The target is an MGS-like domain-containing protein from Alteromonadales.

Target sequence: MWAIISTSKNLKFFDLKGTTAKEIEGLSYFVKHKGNVPEIPFEHNFAVTTLIEHGVPLFINKADARSEAVALNLTGFKYLKLTPTIIKF

Starting binder sequence: LRIVDYEIEQNGNIIVITLTLSDGRIVAFRITIIRDGNKIKDTKVEPIKEIKPPSVSDDEGVYVYLWMLQVEGDSDDEDQLFFFASVSQ

Modelled complex:
């Protein structure tokens, strides 16, 4: 699953309206830390649900994300790959 | 059941995430980064540790739901991985 982002230092996501990328508050807790984070959001689909609620397009494959970025005439963008995993203990 | 604290340790291509859960359990899993040159080709995720406090039943397993967010872009920058996690029984 793929999204289109603007910067590598802080994740900023392009919405369905095109050329402006925004940080999404709920996701920034994970993306800023290599160490301790006081709280972690606790829904199984939280990453996907949060992006959908903010109007961020999600793509099944990278080629579809590229086609949308081209259609919107985006520049200076990168791709974000979202991979779900389940770990049982 | 909730995640109440976490730690992330990285040594080269090995990332260890340790979660402290609301019932006192400590669980850890390892993410192994597999590279092709400067690009992340694949990742492997495996459980490595569980510590149960005496009050926790042996019959209750834990599922960790991990979203791994990988920035794909310029090979000149350090690779960025971002994580969301949630837990359930």
């Amino acid at each position: 699953m793929w999204a289109i982002i603007s910067t590598s230092k802080n994740l900023k996501f392009f919405d369905l309206k095109g050329t402006t990328a925004k940080e999404i508050e709920g996701l920034s807790y994970f993306v800023k830390h290599k160490g301790n984070v006081p709280e972690i959001p606790f829904e199984h689909n939280f990453a996907v649900t949060t992006l959908i609620e903010h109007g961020v397009p999600l793509f099944i494959n990278k080629a579809d994300a590229r086609s949308e970025a081209v259609a919107l005439n985006l520049t200076g963008f990168k791709y974000l790959k979202l991979t779900p995993t389940i770990i049982k203990f | 059941l909730r995640i109440v604290d976490y730690e992330i340790e990285q040594n080269g291509n090995i990332i260890v995430i340790t979660l402290t859960l609301s019932d006192g359990r400590i669980v850890a899993f390892r993410i192994t980064i597999i590279r092709d040159g400067n690009k992340i080709k694949d990742t492997k995720v495996e459980p490595i540790k569980e510590i149960k406090p005496p009050s926790v039943s042996d019959d209750e397993g834990v599922y960790v739901y991990l979203w791994m967010l990988q920035v794909e872009g310029d090979s000149d920058d350090e690779d960025q991985l971002f994580f969301f996690a949630s837990v359930s029984q």

All structures, contacts and effects described here were computed from models and interface scores; none was measured by experiment.

The first mutant carried three substitutions in the starting binder, which served as the parent sequence: glutamate 50 to methionine, leucine 66 to arginine and glutamine 70 to arginine. With these in place, the target was predicted to be engaged far worse than by the parent sequence, which was kept. In the parent, the binder's Leu66, in strand 5, paired through its backbone with target Thr85 and packed against target Ile87. Glu50, in strand 4, lay against target Phe89, and Gln70 paired with the backbone of target Lys81. The mutant gave no reliable docked position, so no new contacts could be read. A charged arginine probably suits the greasy surroundings of Ile87 poorly, though the three changes were not separated.

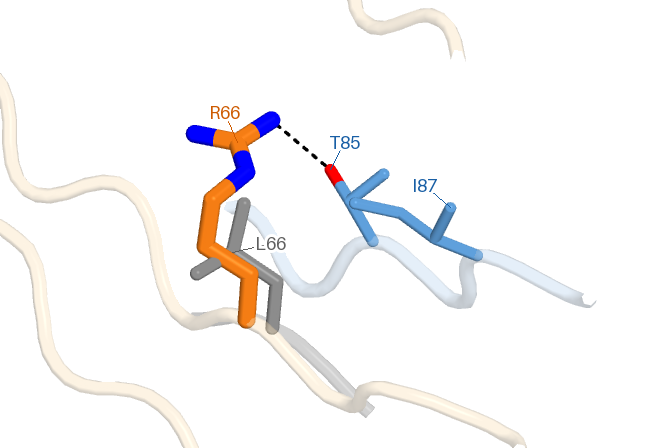
Leucine 66 to arginine, with target residues Thr85 and Ile87; the old side chain is gray, the new one orange and the target blue. Only one of the repeated predictions is pictured each time, with dashes for its possible hydrogen bonds; the text goes by what most predictions agree on, which may be fewer bonds.

The next mutant combined glutamate 50 to lysine, glutamate 72 to glutamine and glutamate 78 to lysine. Its predicted affinity showed no real departure from the parent sequence, which was retained. Lys50 still packed on target Phe89. At position 72, in strand 5, a salt bridge to target Lys62 became a hydrogen bond, while packing on target Trp2 and backbone pairing with Tyr79 survived. Residue 78, in a loop, had no steady contact before or after. Glutamine is uncharged but still polar, which may be why it was tolerated beside Lys62.

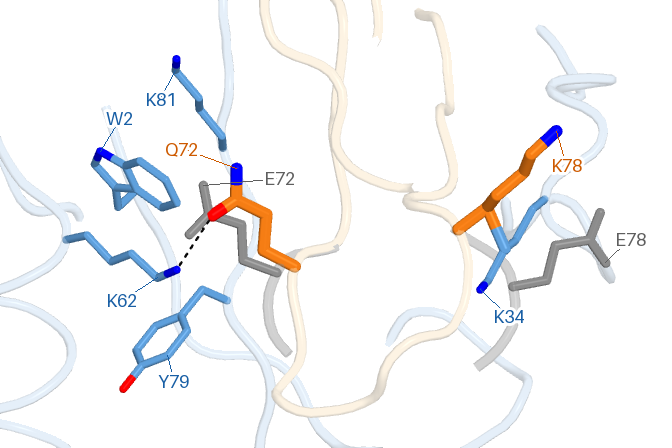
Glutamate 72 to glutamine and glutamate 78 to lysine, near target residues Trp2, Lys34, Lys62, Tyr79 and Lys81.

Isoleucine 8 to tyrosine, tyrosine 63 to phenylalanine and leucine 66 to glutamate came next. The model output was strongly impaired predicted binding, and the parent sequence stood. Ile8, in strand 1, had only grazed target His33 and Lys34, whereas Tyr63 packed on target Ile86 and Lys88. Leu66 again gave up its place against Ile87, this time to an acid. The mutant had no dependable pose; burying a negative charge beside Ile87 is a likely contributor, but not a proven one.

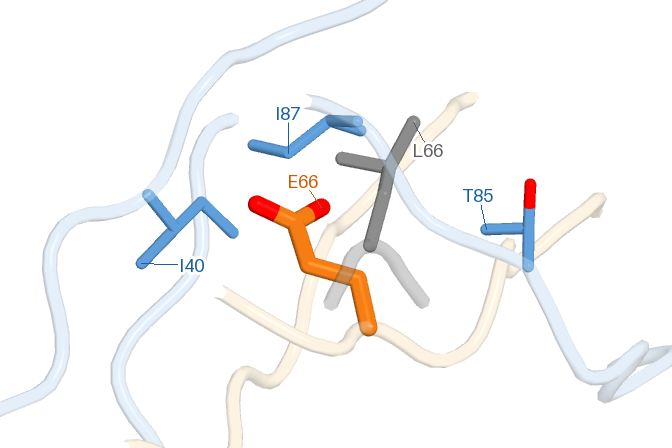
Leucine 66 to glutamate, with target residues Ile40, Thr85 and Ile87.

Another mutant paired isoleucine 8 to phenylalanine with leucine 69 to tyrosine and glycine 73 to glutamate. With these in place, the target was predicted to be engaged worse than by the parent sequence, which was therefore kept. Phe8 made only marginal contact with target His33. Tyr69, in strand 5, still packed on target Leu80 and Leu82, as the leucine had. Glu73, in the following loop, even gained a salt bridge with target Lys78. The listed contacts do not explain the decline.

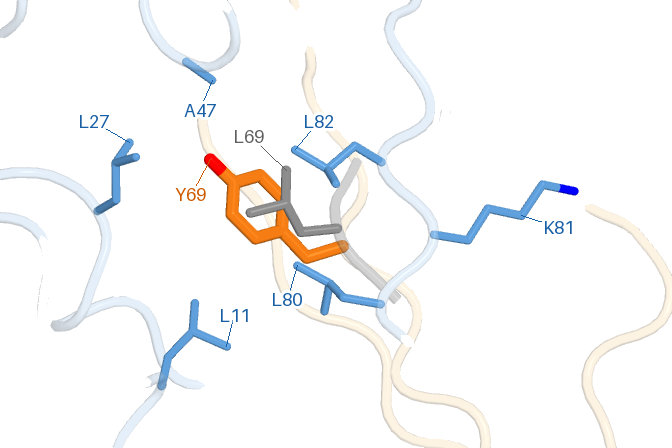
Leucine 69 to tyrosine, with target residues Leu11, Leu27, Ala47, Leu80, Lys81 and Leu82.

The following mutant held valine 64 to alanine, glutamine 70 to asparagine and alanine 85 to glycine. Predicted affinity was about level with that of the parent sequence, which was not replaced. Ala64 kept its backbone pairing with target Ile87 and its packing there, but lost contact with Phe89. Asn70 preserved the backbone pairing with target Lys81. Residue 85, in strand 6, was marginal in both versions. The retained backbone pairing may have cushioned the loss of side-chain bulk.

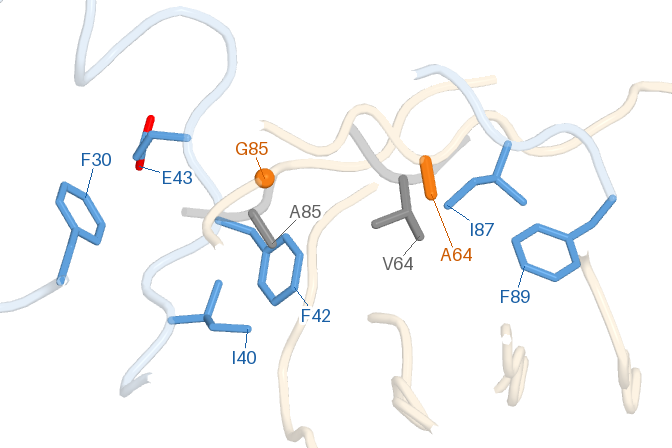
Valine 64 to alanine and alanine 85 to glycine, near target residues Phe30, Ile40, Phe42, Glu43, Ile87 and Phe89.

Valine 62 to proline, methionine 68 to isoleucine and glutamate 72 to lysine were then combined. The model output was improved predicted binding to the target, and this mutant became the new parent sequence. Pro62, in the loop before strand 5, kept its backbone bond to target Phe89 and added packing on that ring. Ile68 retained backbone pairing with target Thr83 but lost side-chain packing. Lys72 gave up the salt bridge with Lys62, yet packed on target Trp2 and Tyr79. The extra nonpolar contact from proline may have helped, but the gain cannot be assigned to one substitution.

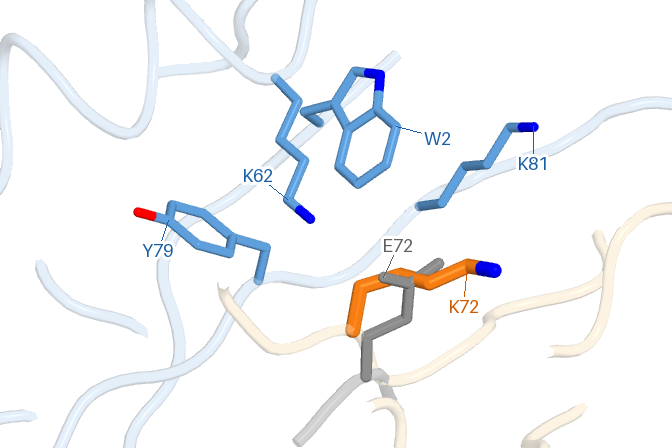
Glutamate 72 to lysine, with target residues Trp2, Lys62, Tyr79 and Lys81.

On this new parent, leucine 69 to lysine, phenylalanine 84 to methionine and serine 88 to phenylalanine were introduced. With all three in place, the target was predicted to be engaged far worse than by the parent sequence, which remained. Leu69 had packed on target Leu80 and Leu82; Phe84, in strand 6, on Leu27, Ser28, Tyr29 and Ala47; and Ser88 on Phe42. No trustworthy pose emerged for the mutant. A charged lysine between two leucines is a plausible liability.

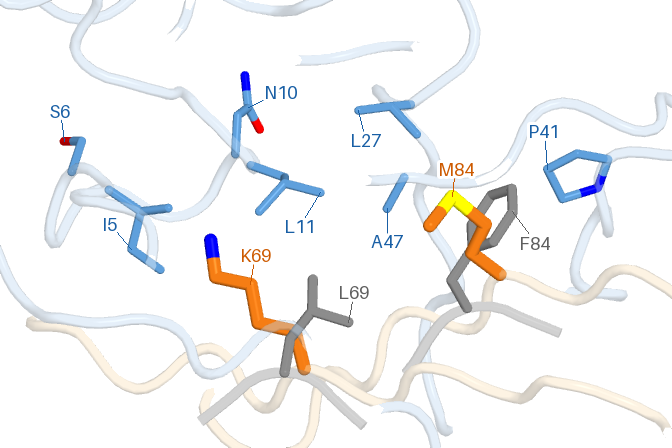
Phenylalanine 84 to methionine and leucine 69 to lysine, near target residues Ile5, Ser6, Asn10, Leu11, Leu27, Pro41 and Ala47.

Proline 62 to tyrosine was tried with leucine 81 to asparagine and phenylalanine 83 to leucine. Predicted affinity fell a long way from that of the parent sequence, which was kept. Tyr62 retained both the backbone bond and the packing at target Phe89. Leu81 had only brushed target Val31, and Asn81 touched nothing steadily. Phe83, in strand 6, had paired with the backbone of target Phe30 and packed on its ring; Leu83 did neither. Contacts from Val45 and Val64 to Ile87, and from Leu66 to Thr85, also disappeared. Losing the aromatic contact at Phe30 probably contributed.

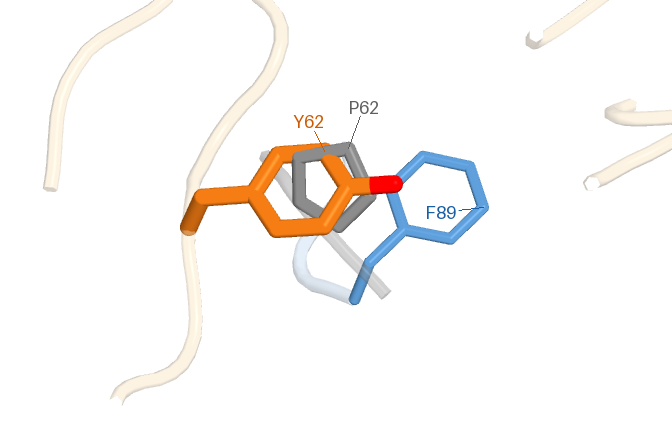
Proline 62 to tyrosine, with target residue Phe89 and the old binder laid onto the new pose.

The next mutant contained isoleucine 8 to aspartate, isoleucine 68 to tyrosine and lysine 72 to leucine. The model output was severely impaired predicted binding, so the parent sequence did not change. Ile8 had packed on target Lys32, but Asp8 made no steady contact. Tyr68 kept the pairing with Thr83 and added packing on Thr83 and Thr85, while Leu72 still covered Trp2 and paired with Tyr79. Elsewhere, binder residues Tyr6, Val45 and Phe82 each lost a contact. Bulky Tyr68 may have disturbed the fit, but the contacts do not settle the cause.

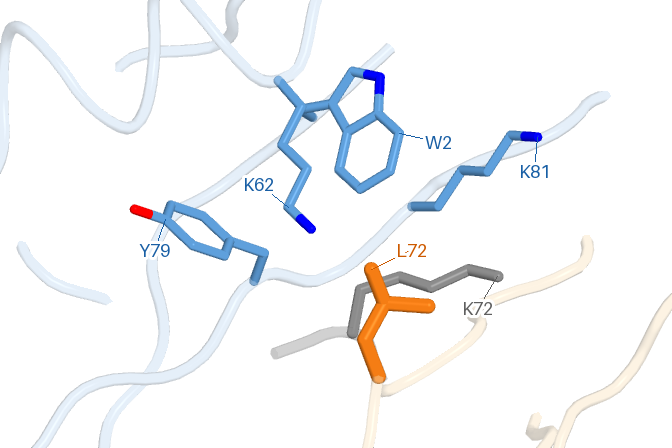
Lysine 72 to leucine, with target residues Trp2, Lys62, Tyr79 and Lys81.

Glutamine 10 to methionine, leucine 66 to glutamate and lysine 72 to threonine made up the next mutant. With these in place, the target was predicted to be engaged far worse than by the parent sequence, which was retained. Gln10, in strand 1, had hydrogen-bonded to target Lys32, something methionine's side chain is poorly equipped to replace. Leu66 had packed on Thr85 and Ile87, and Lys72 on Trp2 and Tyr79. The mutant's position was too uncertain to compare contacts. An acid at 66 was again a likely burden in a nonpolar site.

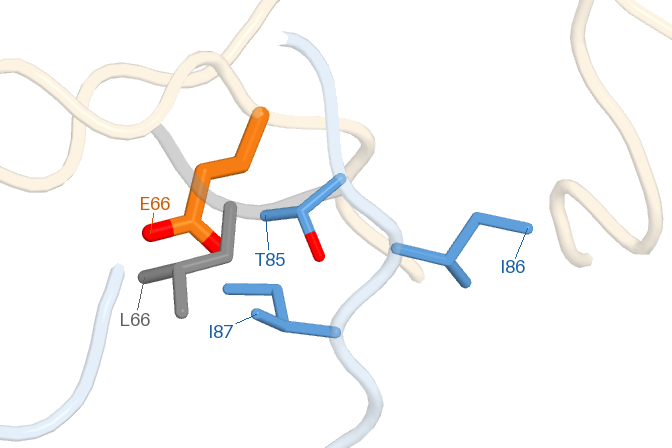
Leucine 66 to glutamate, with target residues Thr85, Ile86 and Ile87.

Lysine 49 to leucine, tyrosine 65 to histidine and phenylalanine 84 to alanine were next. Predicted affinity showed an improvement over the parent sequence, and this mutant took its place. Residue 49, in strand 4, stayed marginal near target Phe89. His65, in strand 5, kept Ile86 but lost Phe42 and His44, and the small Ala84 lost most of the packing phenylalanine had made. Meanwhile, the binder's Asp74 gained a backbone hydrogen bond to target Lys62, and Asp76 a salt bridge with it. That added charge pairing may have outweighed the lost packing, although no single substitution can be credited.

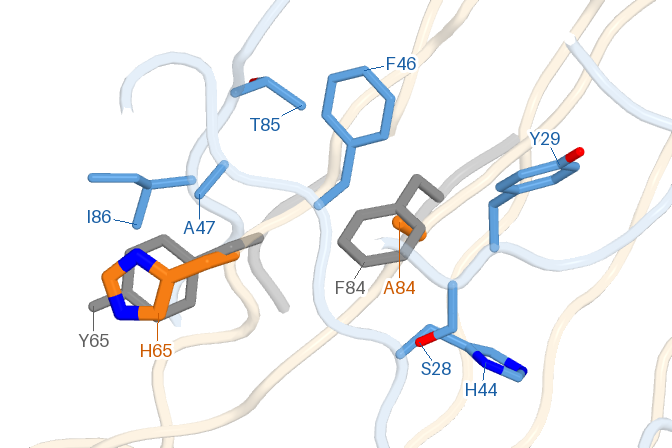
Phenylalanine 84 to alanine and tyrosine 65 to histidine, near target residues Ser28, Tyr29, His44, Phe46, Ala47, Thr85 and Ile86.

In the updated parent, phenylalanine 29 to tyrosine, isoleucine 68 to lysine and phenylalanine 83 to asparagine were combined. The model output was greatly impaired predicted binding, and the parent sequence was kept. Phe29, in strand 3, had packed on target Ile87 and Phe89, Ile68 had paired with Thr83, and Phe83 had both paired with and packed on Phe30. None of this could be traced in the mutant, which lacked a reliable pose. Each substitution added polarity, a likely poor match for the nonpolar contacts of the two phenylalanines.

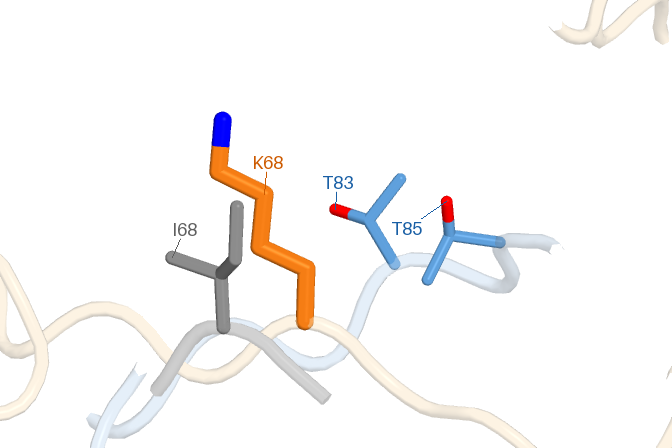
Isoleucine 68 to lysine, with target residues Thr83 and Thr85.

Aspartate 5 to isoleucine, glutamate 50 to tryptophan and leucine 66 to histidine followed. With these in place, the target was predicted to be engaged far worse than by the parent sequence, which stayed. Residue 5 had no steady contact in either version, and Trp50 still packed on target Phe89. His66 kept the backbone pairing with Thr85 but lost side-chain packing on Thr85 and Ile87. Histidine's greater polarity may explain part of the loss.

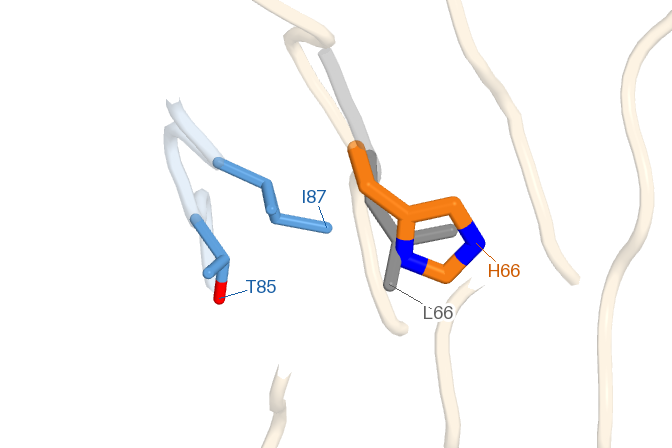
Leucine 66 to histidine, with target residues Thr85 and Ile87.

Another mutant joined tyrosine 6 to alanine, alanine 28 to valine and leucine 66 to serine. Predicted affinity declined steeply from that of the parent sequence, which was kept. Tyr6, in strand 1, had packed on target Val37, Pro38 and Phe42, while Ala28 only skimmed Phe89. The mutant's pose was not dependable. Alanine and serine are both smaller than the residues they replaced, so lost nonpolar packing is a reasonable suspect.

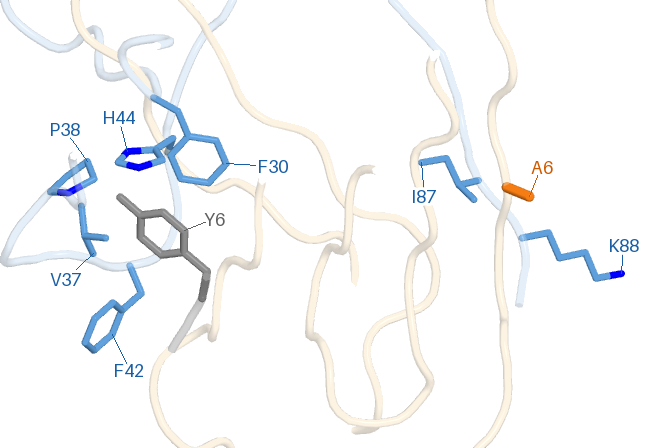
Tyrosine 6 to alanine, laid onto the earlier design's pose, with target residues Phe30, Val37, Pro38, Phe42, His44, Ile87 and Lys88.

Isoleucine 68 to methionine, lysine 72 to glutamate and alanine 84 to aspartate were then tested together. The model output was impaired predicted binding, and the parent sequence remained. Met68 regained packing on target Thr83, Glu72 restored the salt bridge with Lys62, and Asp84 hydrogen-bonded through its side chain to the backbone of target Ala47. However, backbone bonds from Gly73 and Asp74 to Lys62 vanished, as did Asp74's salt bridge with target Arg66. Glu72 may have competed with the loop for Lys62.

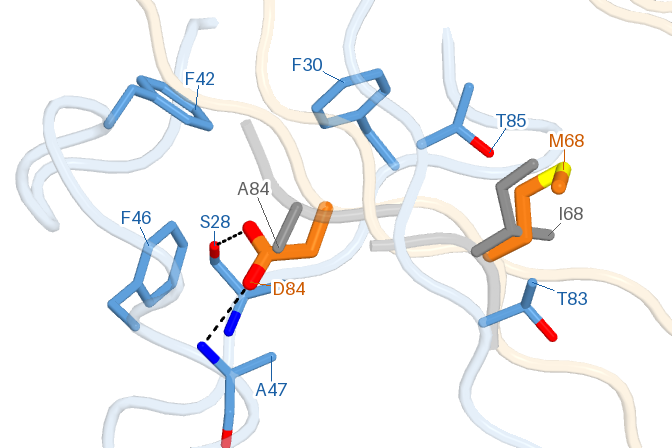
Alanine 84 to aspartate and isoleucine 68 to methionine, near target residues Ser28, Phe30, Phe42, Phe46, Ala47, Thr83 and Thr85.

The next mutant carried isoleucine 17 to phenylalanine, lysine 72 to arginine and glycine 73 to asparagine. With these in place, the target was predicted to be engaged far worse than by the parent sequence, which was retained. Ile17, in strand 2, had packed on target Phe30, Lys72 on Trp2, and Gly73 had offered a backbone bond to Lys62. With no reliable pose for the mutant, the contacts leave the cause open; arginine kept the positive charge at 72, so charge alone does not account for it.

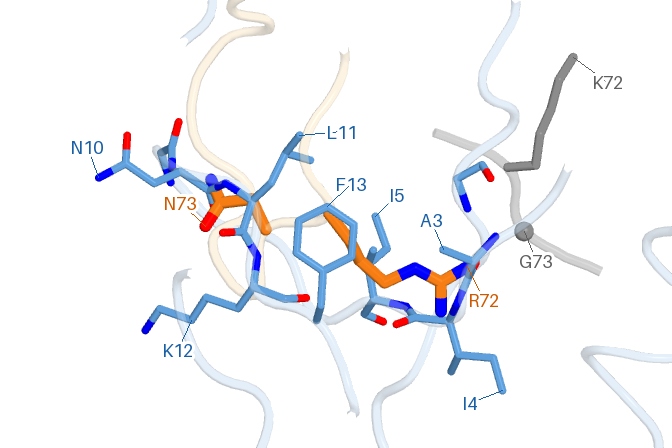
Lysine 72 to arginine and glycine 73 to asparagine, laid onto the earlier design's pose, near target residues Ala3, Ile4, Ile5, Lys9, Asn10, Leu11, Lys12, Phe13 and Leu80.

Phenylalanine 29 to methionine, phenylalanine 83 to tyrosine and alanine 85 to serine were also combined. Predicted affinity showed a large decline from the parent sequence, which was kept. Phe29 had packed on target Ile87 and Phe89, and Phe83 on Phe30 alongside its backbone pairing; Ala85 was marginal. The mutant's pose was unreliable. Losing the aromatic ring at 29 may have mattered, but the effects were not separated.

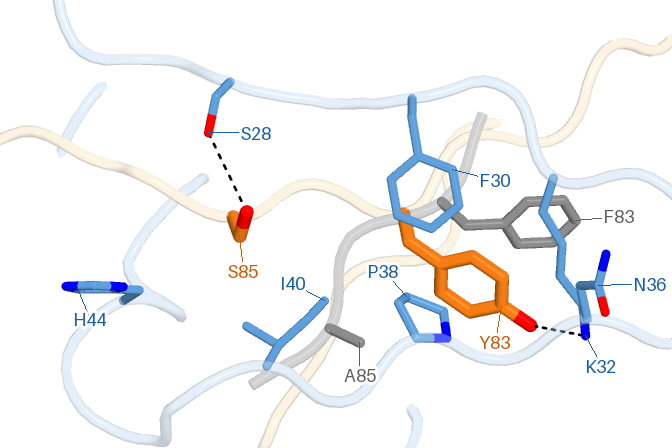
Phenylalanine 83 to tyrosine and alanine 85 to serine, near target residues Ser28, Phe30, Lys32, Asn36, Pro38, Ile40 and His44.

The best design overall was therefore the mutant with Leu49, His65 and Ala84, which also carried Pro62, Ile68 and Lys72 from the earlier improvement. Its binding was predicted to be far better than that of the starting binder.

Final binder sequence: LRIVDYEIEQNGNIIVITLTLSDGRIVAFRITIIRDGNKIKDTKVEPILEIKPPSVSDDEGPYVHLWILQVKGDSDDEDQLFFAASVSQ

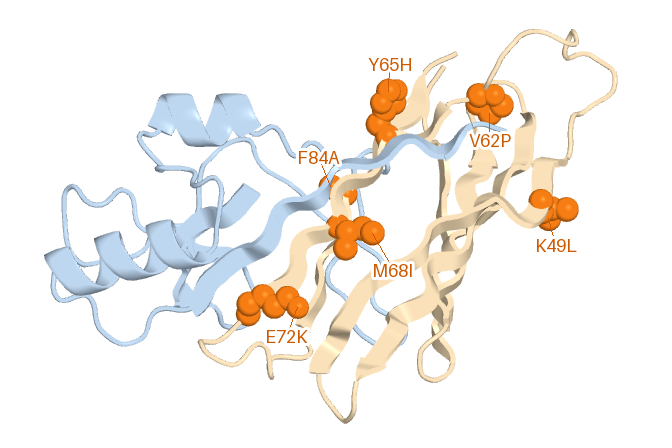
The whole final complex, with the target pale blue, the binder pale orange and the side chains that differ from the start shown as orange spheres.

The predictions favor a binder whose strand 5 pairs along the target's edge from Lys81 to Ile87, with nonpolar side chains filling the gaps. Leu66 is the clearest case: arginine, glutamate, histidine and serine there all appeared in mutants with large predicted losses, though never alone. Leu69 suits the leucines at 80 and 82; lysine there accompanied a large loss and tyrosine a smaller one. Phe29 and Phe83 are best left as phenylalanine, facing Ile87 and Phe89 and Phe30 respectively, since every replacement tried came with a large decline. Tyr6 probably deserves the same caution.

Other positions are more forgiving. Alanine at 64 and asparagine at 70 were tolerated together, as was lysine at 50. Proline at 62, isoleucine at 68 and alanine at 84 belonged to improved mutants, as did lysine at 72, although glutamine there had also been neutral. In the loop after strand 5, acids such as Asp74 and Asp76 suit the target's Lys62 and Arg66. What to avoid, above all, is placing charge or extra polarity against Ile87 and its nonpolar neighbors. Because substitutions were always tested in groups, these remain preferences of the model, not isolated effects.